Antibody Fv variants against a bacterial cold-shock protein

The starting design is an antibody Fv that sits against a bacterial cold-shock protein, meeting it mainly through the heavy-chain loops.

Target sequence: MSQGTVKWFNPAKGYGFITPDEGGTDVFVHFSALDASLTRNGERNLAEGQRVEFQIISGQKGPQAEQVQLV

Starting design: VH: EVQLVQSGAEVKKPGSSVKVSCKASGGTSNNYIISWVRQAPGQGLEWMGGILPILDKTNYAQKFQGRVTITADESTSTAYMELSSLRSEDTAVYYCARTSYKGVRIGLPSWGQGTLVTVSS VL: NFMLTQPHSVSESPGKTVTISCTRSSGSIGRDYVYWYQQRPGSAPTTVIYRNDERPSGVPDRFSGSIDSSSNSASLTISGLKTEDEADYYCQSDSSNYISKVFGGGTKLTVL

Computed backbone of the complex, before any changes:
């Protein structure tokens, strides 16, 4: 599991990016990768600056986050 | 209003493959899921698998793992389901369904008209 | 990994109210949104309820959906039954990965 900080997340689009603590490329995060604990008002989302842990997987469009949870 | 139009009915021999297309019109979102659901004569709806094209991610029902391949071509707004090693039990109507997201909120599913695939000797 | 169980059939007279249950085998019914589909013979399914209790435009308000955490089930309720409501009804839930779908076995509604 990696840790990082939400760089931005656009609830109107349902995705954003996480800046990993270990450096490297910012990681794409789609709302479907968020754990149910991140549900607010019946919807899973993130906010800028939130501390998260996650797994990084390789996608054809670059690194993607999976199993995203609050730290 | 997304409209889904599927390819026409097919008659196939056992052991062959079928590829059904599902073309969307009217949609503008790139954040959607295409699901493939089949219905054998007199039976219920059976989920086969789906694709989330924004992530290029697919999931398949365990029953079809190894026999089904689901793809999407975003440039033509068309999804495909290919089922191989056909048997008589695969005779069914095959539906595509599309659920678009409005932000993080899952939306109303739209259904295609269905494609009858008949597998007979 | 869970199942949704529906009664095989239900029947009721015109003008009455019917409730079709959809019971989840594991995990909370409220964890994932529930959808209800109507399917008339020879036709594709159409959505009558989405996100547990919301009606699409054009669906009469006599169709309603609900969640009951104590029985771990969802319900489709149809009041003021009409003969045109005679159809098969399916519940469906999303999974946590949003791509996988779970369908109930379907319920044949007969309006006598």
């Amino acid at each position: 599991m990696s840790q990082g900080t939400v760089k931005w997340f656009n609830p109107a689009k349902g995705y954003g990016f996480i800046t990993p603590d270990e450096g490297g490329t910012d990681v794409f995060v789609h709302f479907s990768a968020l754990d149910a604990s991140l549900t607010r008002n019946g919807e899973r989302n993130l906010a800028e600056g939130q501390r998260v842990e996650f797994q990084i997987i390789s996608g054809q469009k670059g690194p993607q986050a999976e199993q995203v949870q609050l730290v | 209003e997304v409209q889904l139009v599927q390819s026409g009915a097919e008659v196939k021999k056992p052991g062959s493959s079928v590829k059904v297309s599902c073309k969307a019109s009217g949609g503008t979102s790139n954040n959607y899921i295409i699901s493939w659901v089949r219905q054998a004569p007199g039976q219920g709806l059976e989920w086969m698998g789906g694709i989330l094209p924004i992530l290029d991610k697919t999931n398949y029902a365990q029953k079809f793992q190894g026999r089904v391949t689901i793809t999407a071509d975003e440039s033509t707004s068309t999804a495909y389901m290919e089922l191989s090693s056909l048997r008589s039990e695969d005779t069914a109507v095959y539906y595509c369904a599309r659920t678009s997201y409005k932000g993080v909120r899952i939306g109303l599913p739209s259904w295609g008209q269905g494609t009858l695939v008949t597998v007979s000797s | 990994n869970f199942m949704l169980t529906q009664p095989h059939s239900v029947s009721e007279s015109p003008g009455k109210t019917v409730t079709i249950s959809c019971t989840r085998s594991s995990g909370s019914i409220g964890r994932d949104y529930v959808y209800w589909y109507q399917q008339r013979p020879g036709s594709a399914p159409t959505t009558v309820i989405y996100r547990n209790d919301e009606r699409p435009s054009g669906v009469p308000d006599r169709f309603s959906g609900s969640i009951d955490s104590s029985s771990n089930s969802a319900s489709l309720t149809i009041s003021g039954l009409k003969t045109e409501d005679e159809a098969d009804y399916y519940c469906q839930s999303d999974s946590s990965n949003y791509i996988s779908k779970v369908f109930g076995g379907g319920t044949k509604l007969t309006v006598l």

All structures and binding outcomes here are computed predictions, and none has been tested experimentally. Binder residues carry the prefix H: or L: for the heavy or light chain, and target residues carry none. Numbering is sequential along each chain.

In CDR-H1, H:N31 hydrogen-bonds to H30 and the K13 backbone. In CDR-H2, H:L52 rests on H30, H:L55 on F28 and H30, and H:D56 on Q60. H:I54 touches Y15 and bonds through its backbone to K61, while H:K57 forms a salt bridge with E66. In CDR-H3, H:Y101 meets F31, H:V104 lies against F9, F31 and E43, and H:R105 pairs with E43. The backbones of H:G103 and H:V104 bond to those of A12 and P11, respectively. In the light chain, L:Y33 hydrogen-bonds to the G42 backbone and the L:S96 backbone to R44. L:Y98 covers F31, S32 and R44, hydrogen-bonding to the last. This design is the first lead.

The design with L to Y at position H:52 and G to N at position H:103 is predicted to bind less avidly than the start. No reliable pose emerges, so the fate of the H30 contact and the A12 backbone bond is unknown. Both substitutions add bulk, and either could crowd the interface.

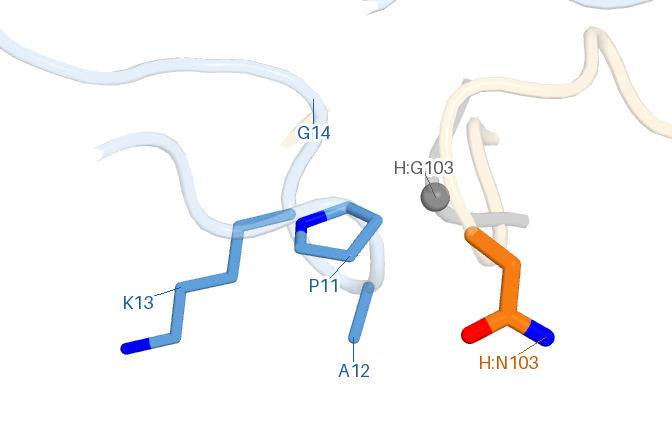
G to N at position H:103, with the old side chain gray, the new one orange, and target residues P11, A12, K13 and G14 blue. Here and below, any dashes link polar atoms that lie close in one sampled model; the text counts only contacts that most of the models share.

Once L to F at position H:55 and R to H at position H:105 are in the sequence, predicted affinity is lower. The complex cannot be modelled with confidence. A shorter, mostly neutral histidine would poorly replace arginine in the E43 salt bridge, but that effect cannot be separated from placing a ring beside F28 and H30.

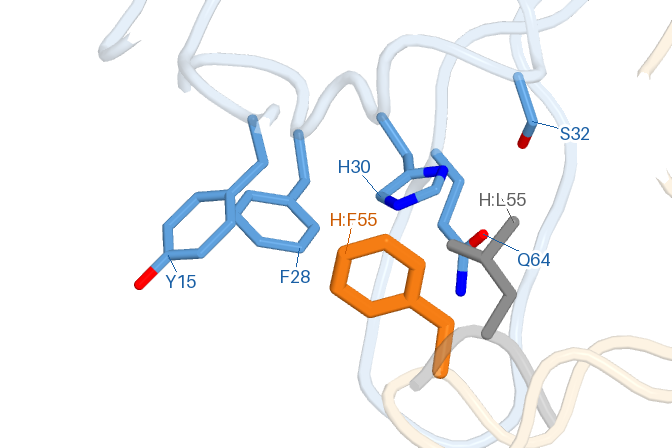
L to F at position H:55, with target residues Y15, F28, H30, S32 and Q64.

With V to S at position H:104 and Y to D at position L:98, computed binding is about as strong as that of the start, which remains the lead. H:S104 gives up F9, E43 and the P11 bond, but keeps F31 and hydrogen-bonds to the R44 backbone. L:D98 exchanges the tyrosine's contacts for a salt bridge with R44. Elsewhere, H:I54 gains F28 and H:K57 loses E66. The new interactions may roughly repay the losses.

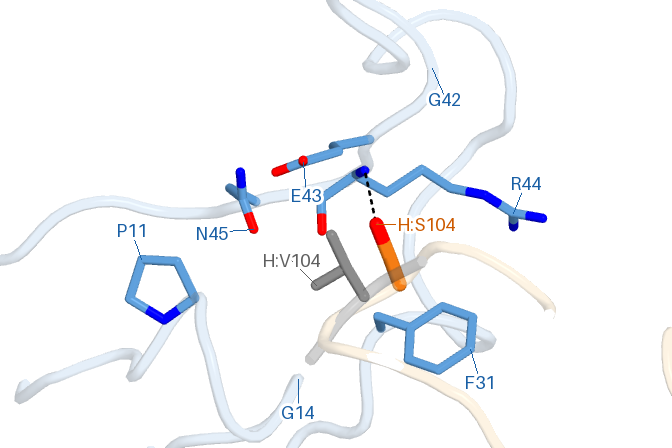
V to S at position H:104, with target residues including P11, F31, E43 and R44.

The design with Y to K at position L:33 and Y to V at position L:98 is expected to bind far more avidly, and it becomes the current lead. L:K33 rests against G42 where tyrosine made a hydrogen bond. L:V98 still covers F31, S32 and R44, without bonding to R44. H:K57 gains hydrogen bonds to the side chain and backbone of S32, and H:V104 settles against P11, although H:I54 leaves Y15 and H:R105 lies less closely on E43. Removing the bulky rings may let the heavy chain seat better, but neither substitution can be credited alone.

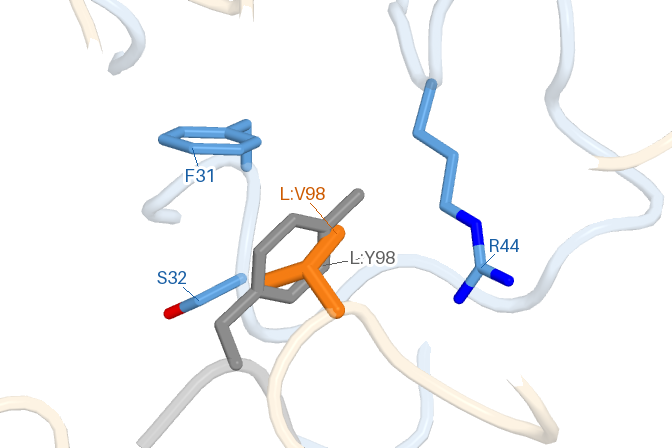
Y to V at position L:98, with target residues F31, S32 and R44.

Once S to G at position L:95 is added, predicted affinity is higher, and this design takes the lead. Both residues hydrogen-bond to R44 through the backbone, so the contacts do not explain the gain. Glycine may allow CDR-L3 a less strained conformation.

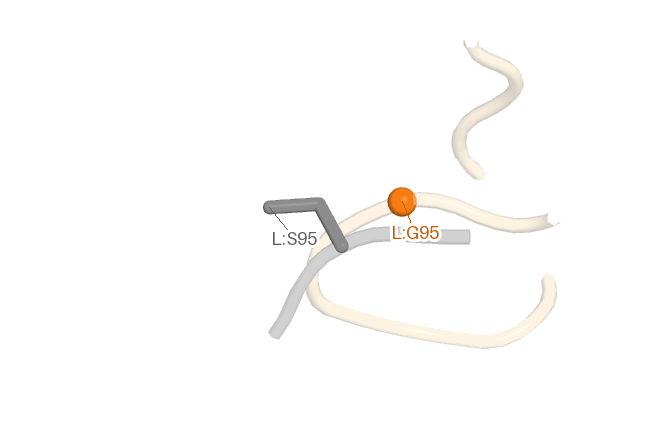
S to G at position L:95, with no target residue near enough to be drawn.

For K to T at position H:57, modelled binding is weaker than that of the current lead. Lysine reaches both S32, in a short helix, and E66, on a strand, whereas threonine keeps no lasting hold on the target. The lost reach and charge plausibly account for the decline in this background.

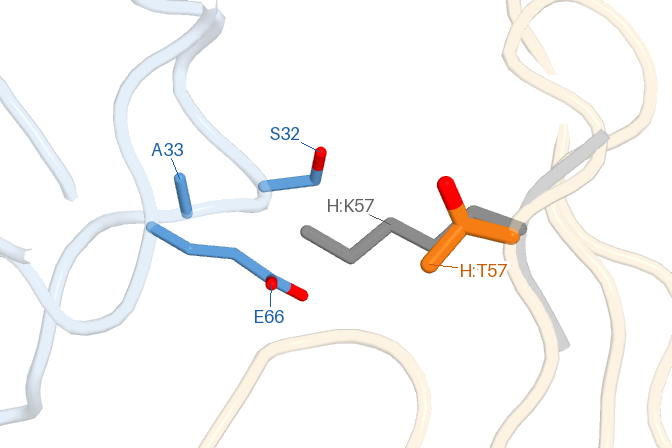
K to T at position H:57, with target residues S32, A33 and E66.

The design with D to E at position H:56 and Y to G at position H:101 is predicted to bind far less avidly. The longer H:E56 turns a glancing contact with Q60 into close packing and a hydrogen bond, while H:G101 loses F31. H:I106 now meets F31 and H:N31 bonds to the K13 backbone, but these gains do not compensate. Stripping a hydrophobic side chain from CDR-H3 seems the likelier cause, though the pairing leaves this open.

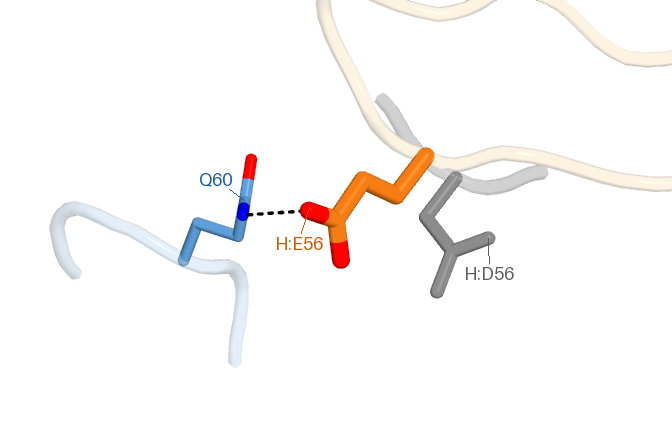
D to E at position H:56, with target residue Q60.

With L to I at position H:55 in place, predicted affinity is lower. Both isomers lie against H30, but nearby H:K57 loses its hydrogen bond to the S32 side chain. Branching closer to the backbone may nudge CDR-H2 enough to disturb that neighbour.

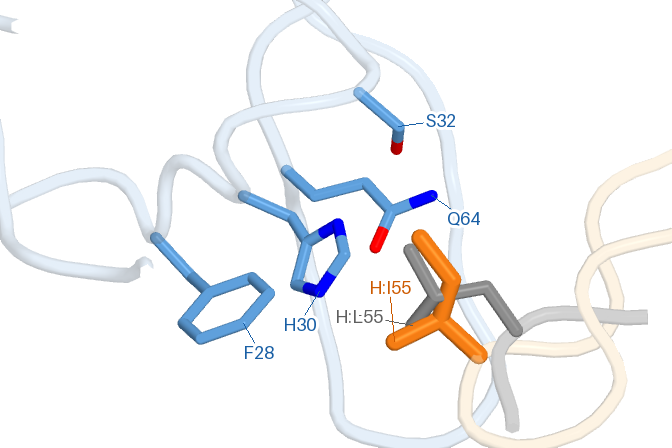
L to I at position H:55, with target residues F28, H30, S32 and Q64.

For V to K at position H:104, computed binding is far weaker. In the current lead, valine nestles among F9, P11, F31, E43 and N45 and bonds to the P11 backbone. The lysine design has no dependable pose. A long, charged side chain probably suits this largely hydrophobic pocket poorly, even with E43 nearby.

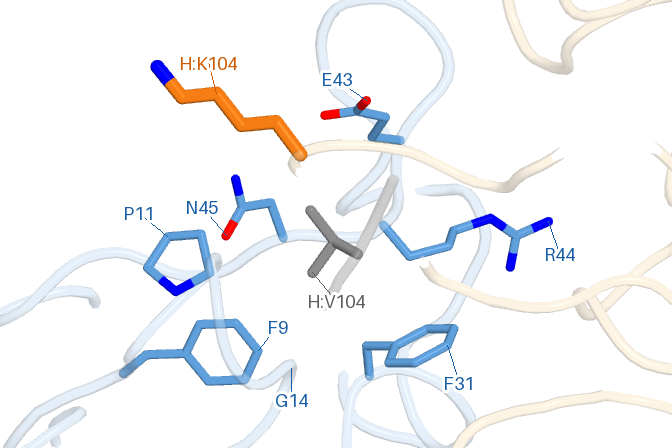
V to K at position H:104, laid onto the earlier design's pose, with target residues including F9, P11, F31 and E43.

The design with Y to F at position H:101 and K to E at position L:33 is expected to bind far less avidly. H:F101 keeps F31 and adds H30, but L:E33 only grazes G42 and lacks the bond that lysine makes to the N41 backbone in the lead. The binder shifts: H:K57 releases S32 and H:V104 loses its P11 bond, while H:I54 gains Y15 and F28 and H:N31 bonds to K13. Backbone carbonyls and nearby E43 should suit a positive donor better than a carboxylate, which implicates the charge reversal without isolating it.

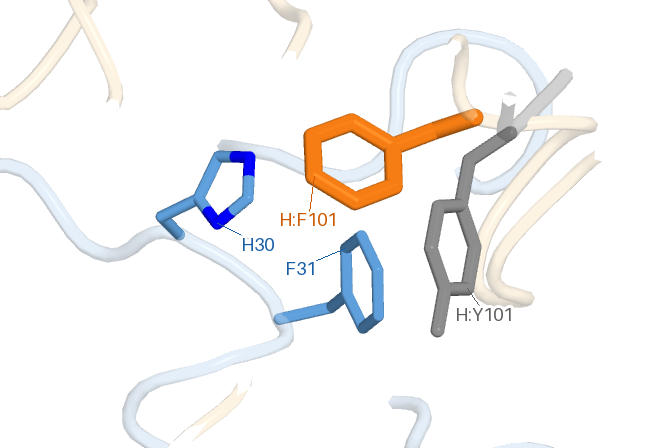
Y to F at position H:101, with target residues H30 and F31.

Once V to G at position H:104 and N to S at position L:97 are introduced, predicted affinity is far lower. The placement of the binder becomes uncertain. Since L:N97 only brushes S32 and R44, the more plausible cause is glycine emptying the valine's pocket and loosening CDR-H3, although both substitutions may contribute.

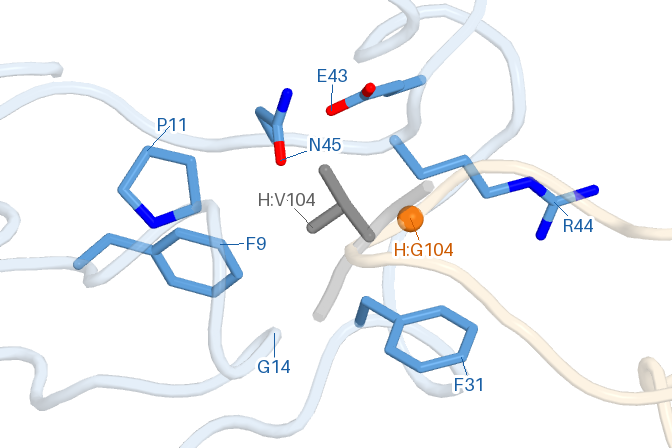
V to G at position H:104, with target residues including F9, P11, F31 and N45.

For V to L at position L:98, modelled binding is weaker. Valine lies against F31 and S32 in the current lead, and leucine keeps F31 but trades S32 for R44. H:Y101 gains H30 and H:I106 gains F31, so added contact alone is no guide here. The compact valine may simply fit better beside the helix.

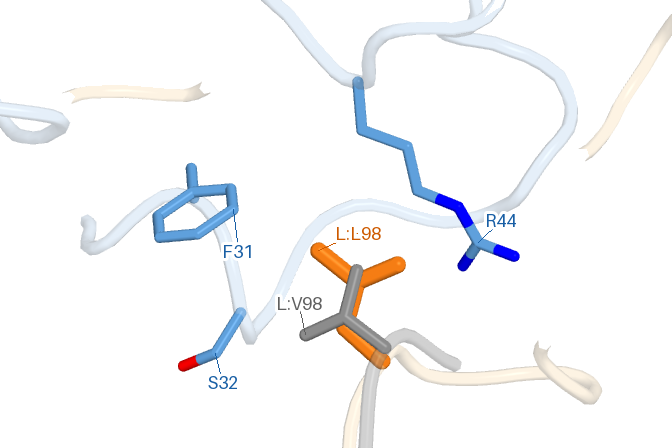
V to L at position L:98, with target residues F31, S32 and R44.

The design with V to F at position H:104 is predicted to bind less avidly. Phenylalanine preserves the P11 backbone bond and the contacts with P11, F31, E43 and N45, but misses F9. The ring appears to have suitable chemistry and too much bulk to sit as valine does.

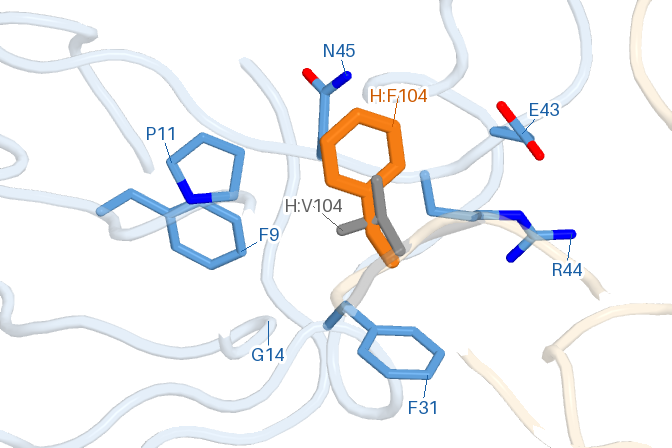
V to F at position H:104, with target residues including F9, P11, F31 and E43.

With N to D at position H:31 and S to D at position L:96 in the sequence, predicted affinity is higher, and both pass into the lead. H:D31 loses the hydrogen bond to H30, while L:D96 retains the backbone bond to R44. Elsewhere, H:Y101 gains H30 and H:I106 gains F31. The substituted residues' own contacts do not explain the gain, though negative charge near R44 might help.

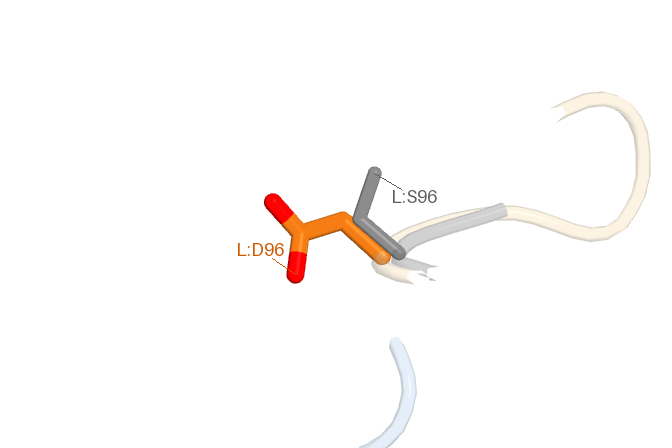
S to D at position L:96, with no target residue close enough to appear.

For K to S at position H:57 together with G to L at position L:30, computed binding roughly equals that of the current lead, and neither is kept. H:S57 loses the S32 bonds and merely skims E66, and L:L30 is as marginal at G42 as glycine. H:L52 gains H30, which may offset the loss. The lysine's value therefore seems to depend on its surroundings.

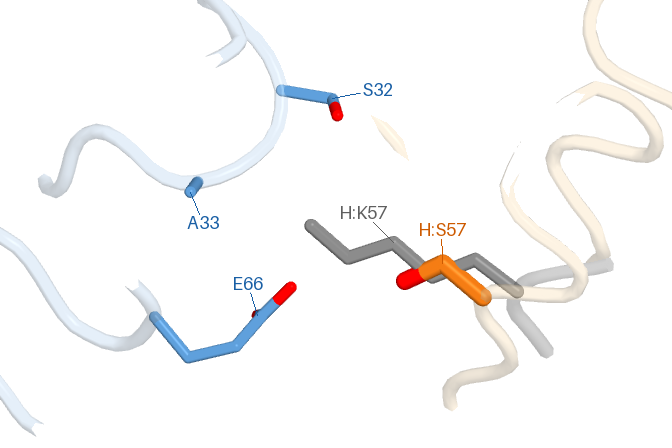
K to S at position H:57, with target residues S32, A33 and E66.

The design with L to F at position H:55 and K to R at position L:33 is expected to bind about as well as the current lead, which stands. H:F55 extends from H30 to F28 and Q64. L:R33 keeps the lysine's contacts and adds a bond to the G42 backbone. These additions bring no predicted advantage, but they suggest that phenylalanine can be accommodated and that either basic residue suits the N41 loop.

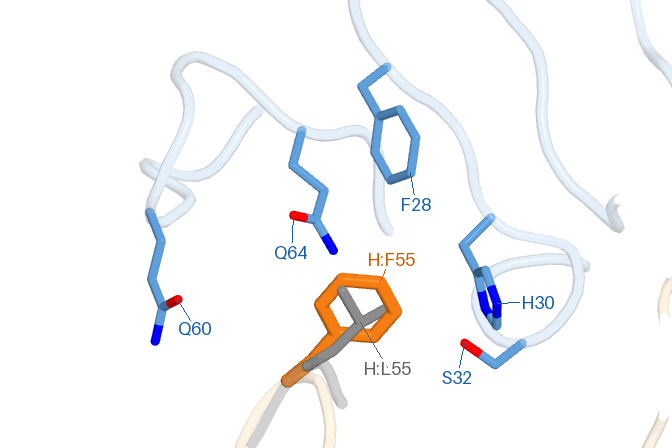
L to F at position H:55, with target residues F28, H30, S32, Q60 and Q64.

Once I to T at position H:54 and Y to V at position H:101 are present, predicted affinity is essentially unchanged, and so is the lead. H:I54 has no persistent contact in this background, and threonine only brushes Q60. H:V101 loses H30 but holds F31, while L:V98 gains R44. A smaller hydrophobic residue thus appears able to stand in for the ring.

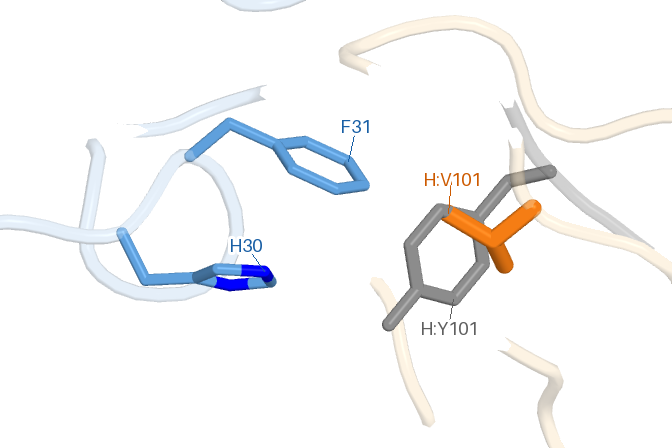
Y to V at position H:101, with target residues H30 and F31.

For G to T at position H:103, modelled binding is far weaker. Glycine passes lightly along P11, A12, K13, G14 and F31. Threonine presses on A12, and the adjacent H:V104 loses both its packing and its backbone bond with P11. A side chain here probably holds the loops apart, which would also fit the earlier asparagine design.

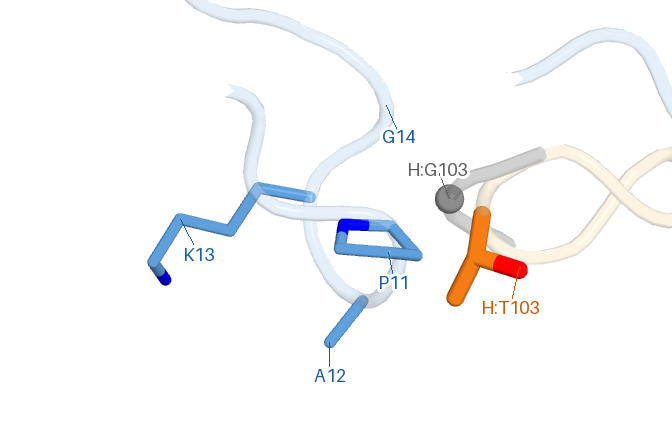
G to T at position H:103, with target residues P11, A12, K13 and G14.

The highest-ranked design combines N to D at position H:31, Y to K at position L:33, S to G at position L:95, S to D at position L:96 and Y to V at position L:98. It is predicted to bind far better than the start, and its interface is modelled with confidence.

Final design: VH: EVQLVQSGAEVKKPGSSVKVSCKASGGTSNDYIISWVRQAPGQGLEWMGGILPILDKTNYAQKFQGRVTITADESTSTAYMELSSLRSEDTAVYYCARTSYKGVRIGLPSWGQGTLVTVSS VL: NFMLTQPHSVSESPGKTVTISCTRSSGSIGRDKVYWYQQRPGSAPTTVIYRNDERPSGVPDRFSGSIDSSSNSASLTISGLKTEDEADYYCQSDGDNVISKVFGGGTKLTVL

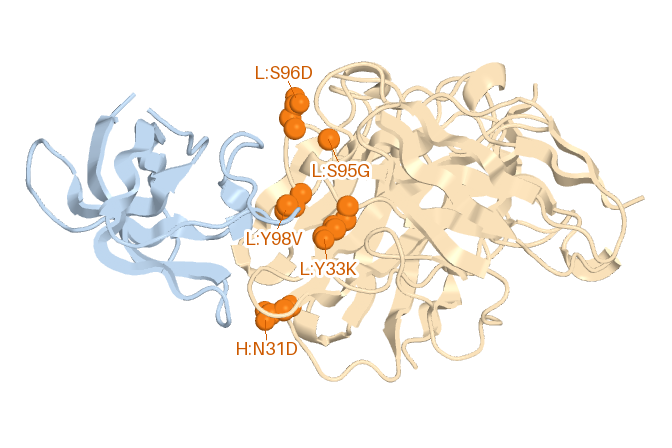
The whole final complex, with the target pale blue, the binder pale orange and the side chains that differ from the start as orange spheres.

The predictions favor compact hydrophobic side chains around F31, which is shared by H:Y101, H:V104, H:I106 and L:V98. Valine at H:104 also reaches F9 and bonds to the P11 backbone, with glycine at H:103 apparently allowing the close approach. Lysine and phenylalanine at H:104 fare worse, as does the paired design with glycine, while serine breaks even in its one pairing on the starting design. Valine is preferred to leucine at L:98, and tyrosine or valine can serve at H:101. Against H30, leucine is preferred to isoleucine at H:55, and phenylalanine is tolerated alongside L:R33.

Around this core, the predictions favor polar partners for the loop from N41 to R44: lysine or arginine at L:33, salt bridges from L:R51 to E43 and from L:D32 to R44, and backbone bonds from L:G95 and L:D96 to R44. L:R31 extends the contact to A36 and T39. Lysine at H:57 usefully links S32 and E66, though it is not indispensable in every background. The changes to avoid are a side chain at H:103, positive charge or bulk at H:104 and, on the less certain evidence of paired substitutions, glycine at H:101 or H:104 and an acidic residue at L:33.